Successive mutations in a minibinder directed at an RNase P protein

The target was the ribonuclease P protein component from Erysipelothrix sp., with the sequence: MKKERRIKRADEFQGIIKKRNSELNSKFVIYHVPKQESYARVGVSVGKKLGNAVLRNKVKRQLRMMIQDIYQKSYSFDSVVIVRSKYFKSDYASNKQELNELFDYIEQRRYANAKIK

The starting design was a minibinder of 94 residues: QLAELELEEALRQMEALFSDEESRQKFRQIIEQGEDIAGMGDDFDEEDGDKAARQIMYDFIYDSLDEILDSEEKKAALKEAMEQFKAAYDALQQ

The predicted pose of the binder on its target:
């Protein structure tokens, strides 16, 4: 995933969290705000209680691969994606499908009136 | 370990500020959400990204709990317990 699509500043991350706009399913929580650039940006978080640094970095790499594919579609929001423990109960393909569905749900539910097609 | 016991005590003090099971469940959810937020630290450009992520977690927890407390006495007690929580949590990261 391109570096410009990653949220890397703590103040930007906090700004997204502080808006308190989130959606969730059994595997993910996604905080979201209107995008600031022409392209959507994302940060990923895997809490320390979910595993050691090796496991958490593996999960973050998996998420970045999923989101690279998901971002073949345009999204109107920047996001922080937080992994929940049920992520580990499913394989990559199932997790990716559920992440994509949540991204699409947010787009349709929260940002549909801004969409032009 | 001492820091773990201090963390558990700080959490008990904060939870005791909530008088019913519904609000105590909200308390537990807020703590869990905050800890999930702290997992971002390795991705930040900051020199000490983990410290930055912990500060975001502390602000999130404090702001969220303060918002649902119903008296200034409880809000003052939260502020004190939160300082103990931060100190213990920071010690466990060493």
């Amino acid at each position: 995933m391109k570096k410009e699509r990653r949220i890397k500043r703590a103040d930007e991350f906090q700004g997204i969290i502080k808006k308190r706009n989130s959606e969730l399913n059994s595997k993910f929580v996604i905080y979201h705000v209107p995008k600031q650039e022409s392209y959507a940006r994302v940060g990923v978080s895997v809490g320390k209680k979910l595993g050691n640094a090796v496991l958490r970095n593996k999960v973050k790499r998996q998420l970045r691969m999923m989101i690279q594919d998901i971002y073949q579609k345009s999204y109107s929001f920047d996001s922080v994606v937080i992994v929940r423990s049920k992520y580990f109960k499913s394989d990559y393909a199932s997790n990716k499908q559920e992440l994509n569905e949540l991204f699409d749900y947010i787009e349709q539910r929260r940002y549909a009136n801004a969409k032009i097609k | 370990q001492l820091a773990e016991l201090e963390l558990e005590e700080a959490l008990r003090q904060m939870e005791a500020l909530f008088s019913d099971e519904e609000s105590r469940q909200k308390f537990r959810q807020i703590i869990e959400q905050g800890e999930d937020i702290a997992g971002m630290g390795d991705d930040f450009d900051e020199e000490d990204g983990d410290k930055a992520a912990r500060q975001i977690m502390y602000d999130f927890i404090y702001d969220s709990l303060d918002e649902i407390l119903d008296s200034e006495e409880k809000k003052a007690a939260l502020k004190e317990a939160m300082e103990q929580f931060k100190a213990a949590y920071d010690a466990l990261q060493q």

All structures and binding outcomes were computed predictions, without experimental support.

With p.Ile56Tyr introduced, the predicted affinity of the binder for the target fell sharply. In the starting design, Ile56 on the binder's third helix rested against target Ala10 and Gln14, whereas the mutant could not be placed reliably on the target. The larger aromatic side chain may not have fitted this site, and the starting design remained the parent.

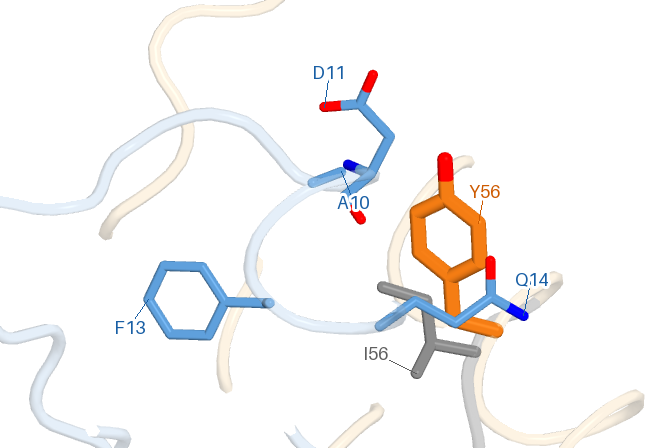
The p.Ile56Tyr site, with the old side chain in gray, the new one in orange, and target Ala10, Asp11, Phe13 and Gln14 in blue. In every panel, a dashed line is a polar contact in that particular model; the text goes by what most predictions agree on, which may be fewer bonds.

The mutant carrying p.Asp43Trp and p.Asp45Trp was expected to bind far less avidly than the parent. Binder Asp43, on the second helix, had formed a salt bridge with target Lys60; Trp43 instead lay against target Arg6, Phe13, Gly43 and Val44, while binder Asp42 took over the bridge. In the binder's adjoining loop, Trp45 preserved the backbone hydrogen bond to target Lys8. Position 43 therefore seemed the likelier cause, although it was not tested alone.

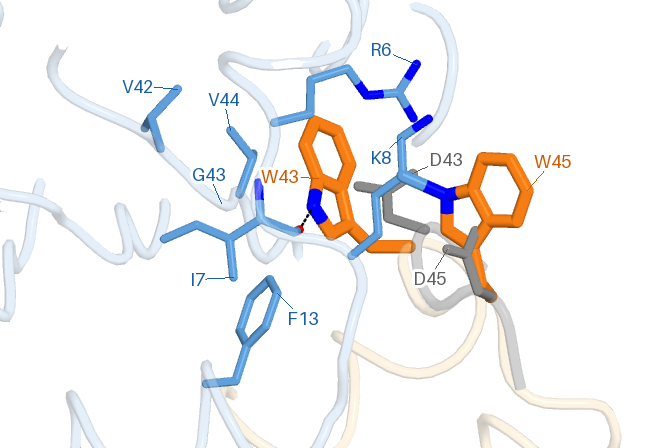
The mutations p.Asp43Trp and p.Asp45Trp near target Arg6, Ile7, Lys8 and Phe13.

Put simply, p.Ile56Val with p.Phe60His made the modelled binder stick less tightly. On its third helix, Val56 still reached target Gln14 but no longer Ala10, and His60 met target Ile17 as Phe60 had. Both mutations reduced the nonpolar surface offered to the target, which plausibly accounted for the decline.

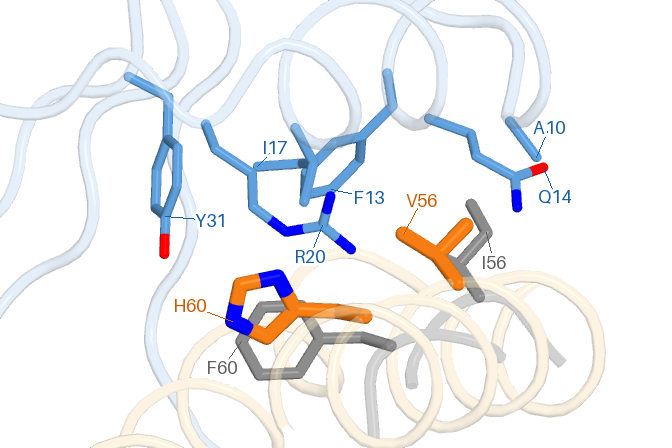
The mutations p.Ile56Val and p.Phe60His with target Ala10, Gln14 and Ile17.

For p.Ile37Val combined with p.Glu46Phe, the prediction was that binding went far down. In the parent, Ile37 on the second helix touched target Ile17, and Glu46 in the loop hydrogen-bonded to the backbone of target Ala10. A phenylalanine side chain cannot form such a bond, but no dependable complex emerged, and the two effects could not be separated.

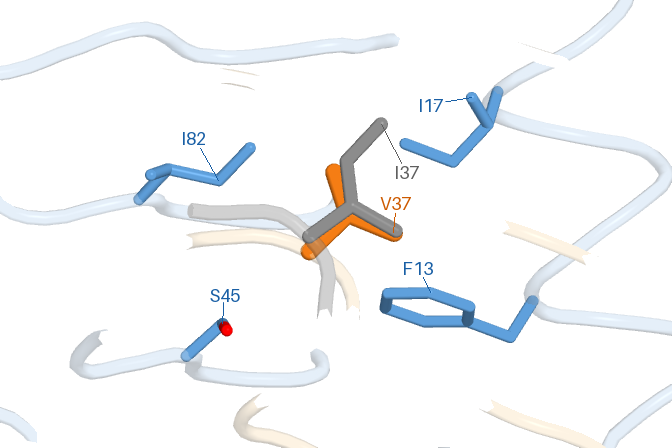
The p.Ile37Val site among target Phe13, Ile17, Ser45 and Ile82.

When p.Asp66Glu and p.Glu67Asp were present, the binder's hold on the target was predicted to tighten. On its third helix, position 66 made no lasting contact in either form, and position 67 formed a salt bridge with target Arg20 in both. The contacts thus left the gain unexplained. This mutant became the parent.

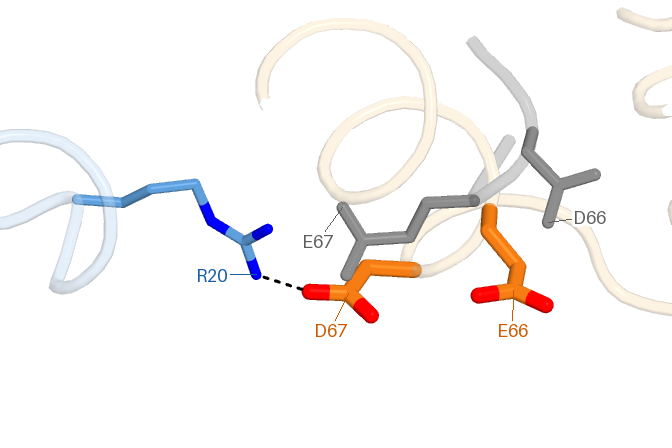
The mutations p.Asp66Glu and p.Glu67Asp with target Arg20.

After p.Glu32Asp was introduced, the computed affinity held steady. Glu32, on the binder's second helix, had only grazed target Arg84, and the shorter aspartate had no persistent partner. So marginal a contact apparently contributed little, and the mutation was not retained.

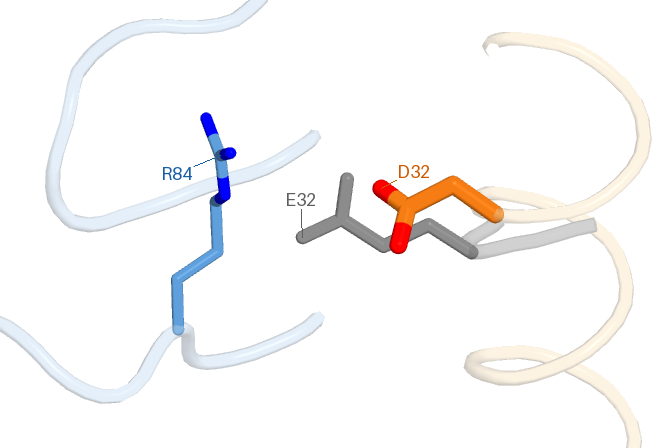
The p.Glu32Asp site and target Arg84.

The binder with p.Ile37Met and p.Glu46Asp was predicted to bind less avidly than the parent. Its Met37 extended the packing from target Ile17 to Tyr31 and Ile82, while its Asp46 kept the hydrogen bond to target Ala10 but ceased to pack there. Binder Met40, Ile56 and Phe60 lost contact with target Ile82, Ile17 and Arg20, respectively, suggesting that the new packing came at the expense of the old.

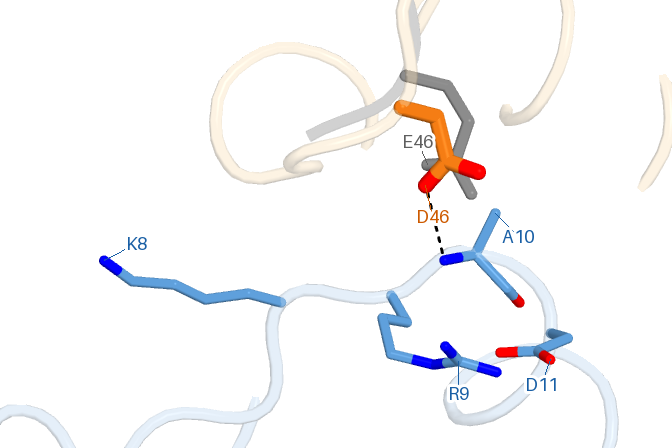
The p.Glu46Asp site beside target Lys8, Arg9, Ala10 and Asp11.

In short, p.Glu46Trp made the binder adhere much less tightly in the prediction. Its loop glutamate had both packed against target Ala10 and bonded to that residue's backbone, whereas tryptophan only lay against target Arg9. Glutamate probably combined a hydrogen-bond acceptor with suitable reach, a reading consistent with the earlier phenylalanine and aspartate mutants.

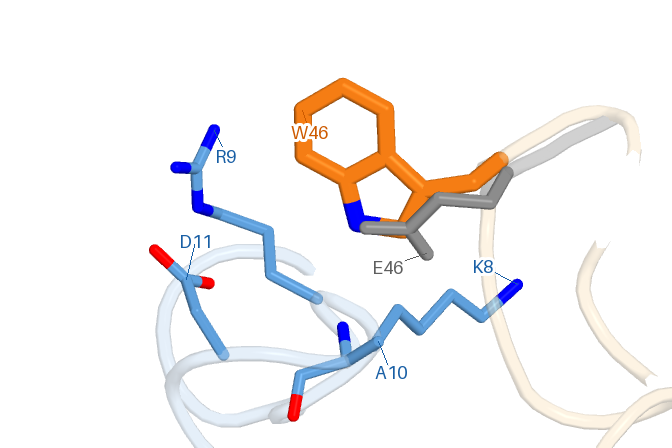
The p.Glu46Trp site with target Lys8, Arg9, Ala10 and Asp11.

The prediction for p.Glu35Ala with p.Ile56Glu was a steep drop in binding. Alanine removed a salt bridge between the binder's second helix and target Lys49. Binder Glu56 gained one with target Lys18, but left Ala10 and placed a charge beside the nonpolar Ile17. Hydrogen bonds from binder Glu46 and Asp59 to the target also disappeared, and new salt bridges elsewhere apparently could not compensate.

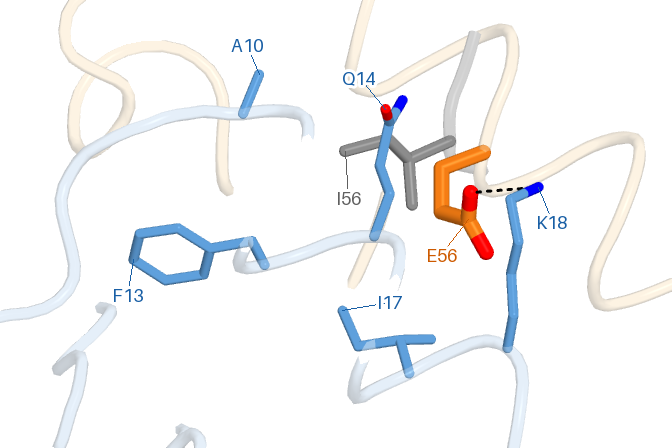
The p.Ile56Glu site among target Ala10, Gln14, Ile17 and Lys18.

With p.Ile56Val and p.Phe60Val both present, the binder's modelled hold loosened greatly. Its Phe60 had spanned target Ile17, Arg20 and Tyr31, of which valine reached only Ile17. Binder Val56 exchanged target Ala10 and Ile17 for Phe13, and binder Met40 withdrew from target Ile17 and Ile82. Two small side chains probably left this largely hydrophobic patch poorly filled.

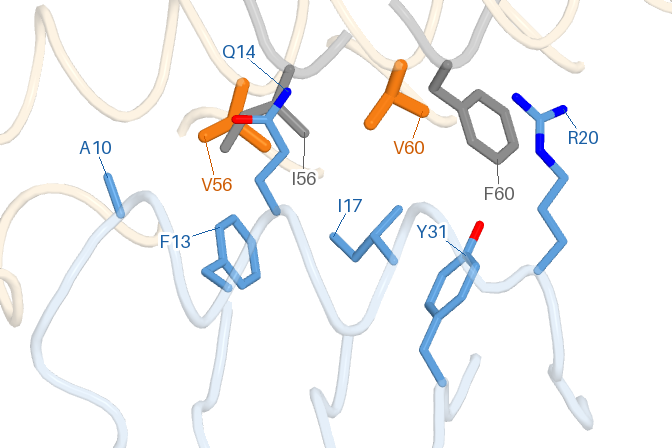
The mutations p.Ile56Val and p.Phe60Val with target Phe13, Gln14, Ile17, Arg20 and Tyr31.

On introduction of p.Phe44Asp and p.Ser64Glu, the predicted affinity fell far below that of the parent. Phe44 in the binder's loop had covered target Ala10 and Phe13, but aspartate found no stable partner. Although Glu64 on the third helix gained a salt bridge with target Arg20, the binder shifted and its Asp43 parted from target Lys60. Loss of an aromatic anchor was a plausible cause, though neither mutation was isolated.

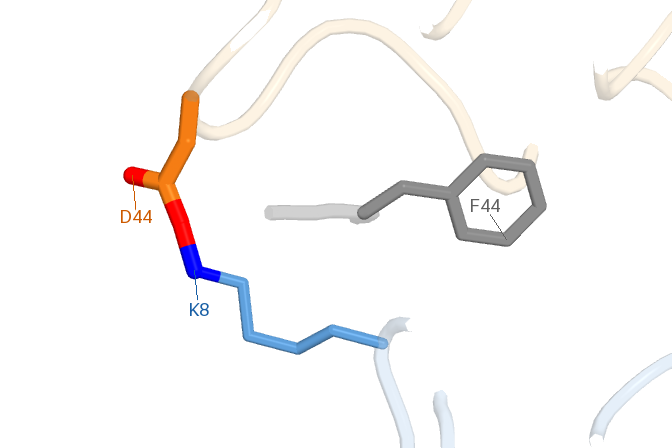
The p.Phe44Asp site and target Lys8, with the parent superposed on the mutant's pose.

The mutant bearing p.Phe44Tyr and p.Ile56Leu was expected to bind less avidly than the parent. Its Tyr44 retained the contacts with target Ala10 and Phe13, while its Leu56 traded target Ala10 for Lys18. Binder Glu46 and Asp59 lost their hydrogen bonds to target Ala10 and Gln14. Even conservative mutations thus appeared to disturb the fit here, despite new polar contacts along the binder's second helix.

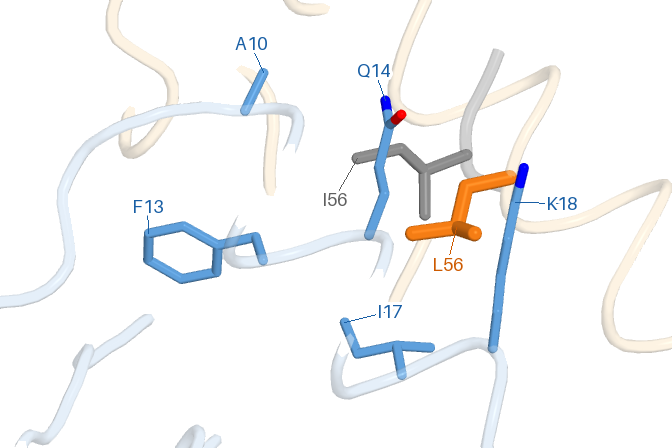
The p.Ile56Leu site among target Ala10, Gln14, Ile17 and Lys18.

Simply stated, p.Asp63Asn left the modelled binder sticking about as tightly as before. Asp63 on its third helix had made a backbone hydrogen bond to target Arg20, which asparagine merely brushed. Neither that bond nor the negative charge seemed essential, and the parent was kept.

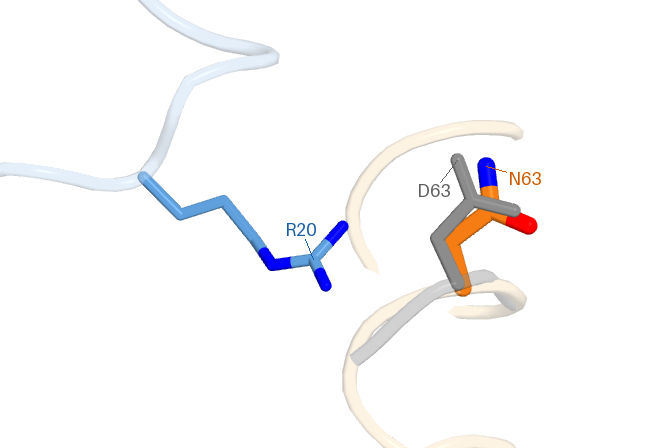
The p.Asp63Asn site and target Arg20.

For p.Asp45Glu together with p.Asp63His, predicted binding went up. In the binder's loop, Glu45 kept the backbone hydrogen bond and packing with target Lys8 and also reached Arg9, whereas binder His63 only skimmed target Arg20. Binder Gly39 and Asp42 newly engaged target Lys48, although binder Phe60 left target Ile17. The longer acid may have suited this basic stretch of the target, but the gain could be assigned only to the pair. Both mutations were carried forward.

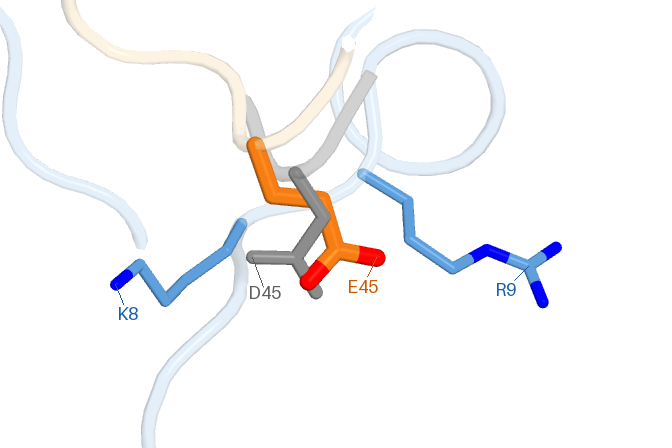
The p.Asp45Glu site beside target Lys8 and Arg9.

Once p.Asp67Ala was present, the binder's predicted hold loosened. The salt bridge from its third helix to target Arg20 gave way to a glancing contact, and renewed packing of binder Phe60 against target Ile17 did not make up the difference. Since glutamate and aspartate had both formed the bridge, negative charge appeared to be the useful property at position 67.

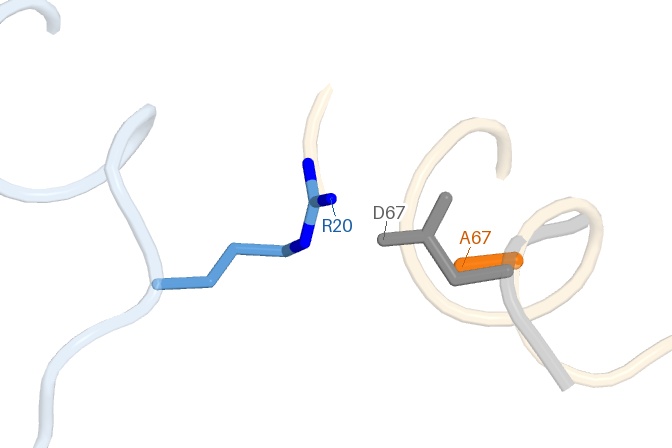
The p.Asp67Ala site and target Arg20.

With p.Ile37Phe and p.Asp42Trp introduced, the computed affinity dropped steeply. Asp42 on the binder's second helix had paired with target Lys48 and Arg56. Tryptophan instead occupied the surface around target Phe13, Ile17, Ser45, Val80 and Ile82, while binder Phe37 added target Tyr31 to its Ile17 contact. The binder moved, and its Met40 lost target Phe13, Ile17 and Ser45. The added bulk seemed to compete for a site that was already filled.

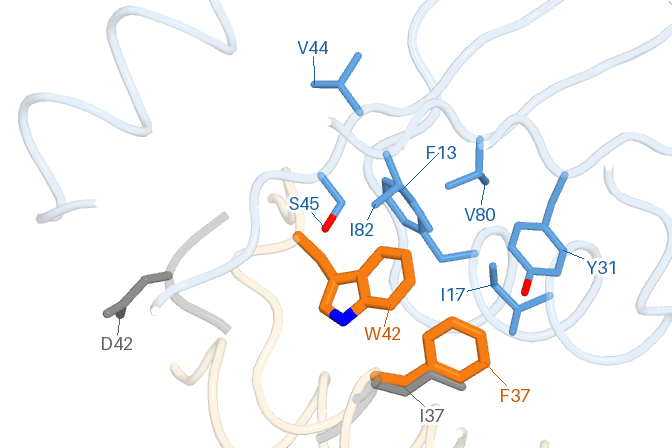
The mutations p.Ile37Phe and p.Asp42Trp near target Phe13, Ile17, Tyr31 and Ile82, with the parent superposed on the mutant's pose.

The binder with p.Ala52Leu was expected to bind more avidly than the parent. Ala52 on its third helix had scarcely reached target Ala10, whereas leucine packed against it, presumably filling a gap with nonpolar surface. Binder Gln33 also gained a hydrogen bond to target Ser22 and contact with Leu24. This mutant became the parent.

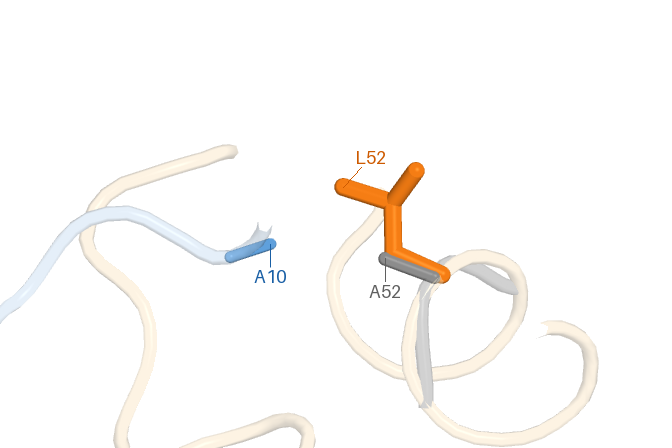
The p.Ala52Leu site and target Ala10.

In plain terms, p.Ser64Tyr made the binder stick less tightly in the prediction. Tyrosine on its third helix lay against target Arg20, which serine had hardly touched. However, binder Gln33 lost its hydrogen bond to target Ser22, and the backbone bond of binder Gly39 and packing of binder Asp42 with target Lys48 were also lost. A larger residue here may have unsettled the rest of the interface, and the mutation was discarded.

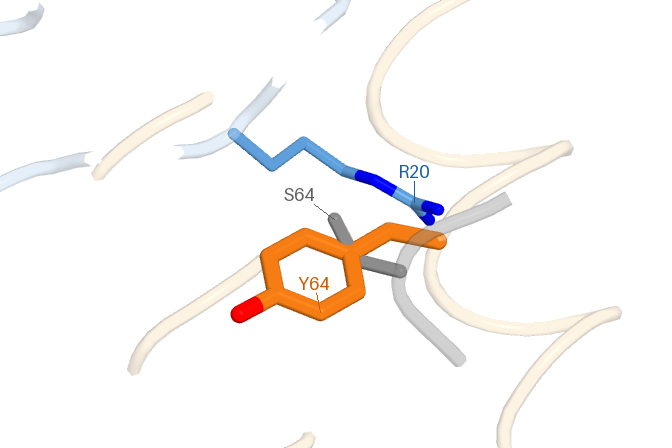
The p.Ser64Tyr site and target Arg20.

The best design overall carried p.Asp45Glu, p.Ala52Leu, p.Asp63His, p.Asp66Glu and p.Glu67Asp. Its interface was modelled with confidence, and it was predicted to bind far better than the starting design. Its sequence was: QLAELELEEALRQMEALFSDEESRQKFRQIIEQGEDIAGMGDDFEEEDGDKLARQIMYDFIYHSLEDILDSEEKKAALKEAMEQFKAAYDALQQ

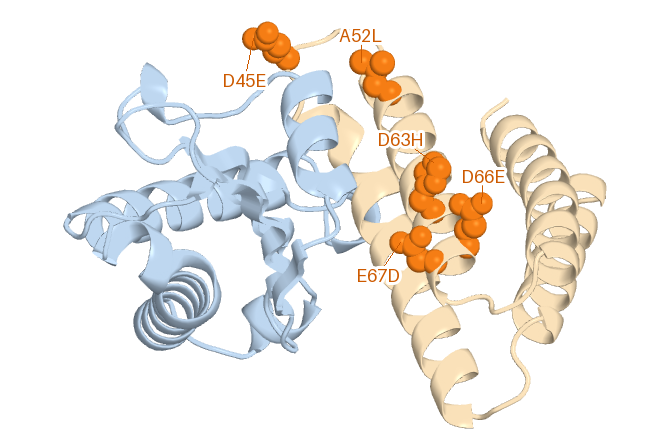
The final complex, with the target in pale blue, the binder in pale orange and the side chains that differ from the start as orange spheres.

Taken together, the predictions favored a closely fitted hydrophobic centre. Binder Ile37, Met40, Phe44, Leu52, Ile56 and Phe60 covered the surface formed by target Ala10, Phe13, Ile17, Tyr31 and Ile82, with aromatic rings at binder positions 44 and 60 and medium-sized nonpolar side chains at the others. Enlargement helped at position 52, where alanine had fallen short, but every mutant altered at position 37, 44, 56 or 60 fared worse, usually in combinations that obscured individual effects.

Around this centre, the predictions favored acidic side chains facing the target's basic residues: binder Asp36 with target Lys49 and Arg84, and likewise Asp42 with Lys48 and Arg56, Asp43 with Lys60, Asp50 with Lys48, and Asp67 with Arg20. The preferred binder loop had Glu45 and Glu46 bonded to the target backbone at Lys8 and Ala10. The models argued against exchanging these acids for large aromatic residues, removing the charge at position 67, and shrinking or charging the hydrophobic anchors. Additional contacts were generally not favored when they came at the cost of these established ones.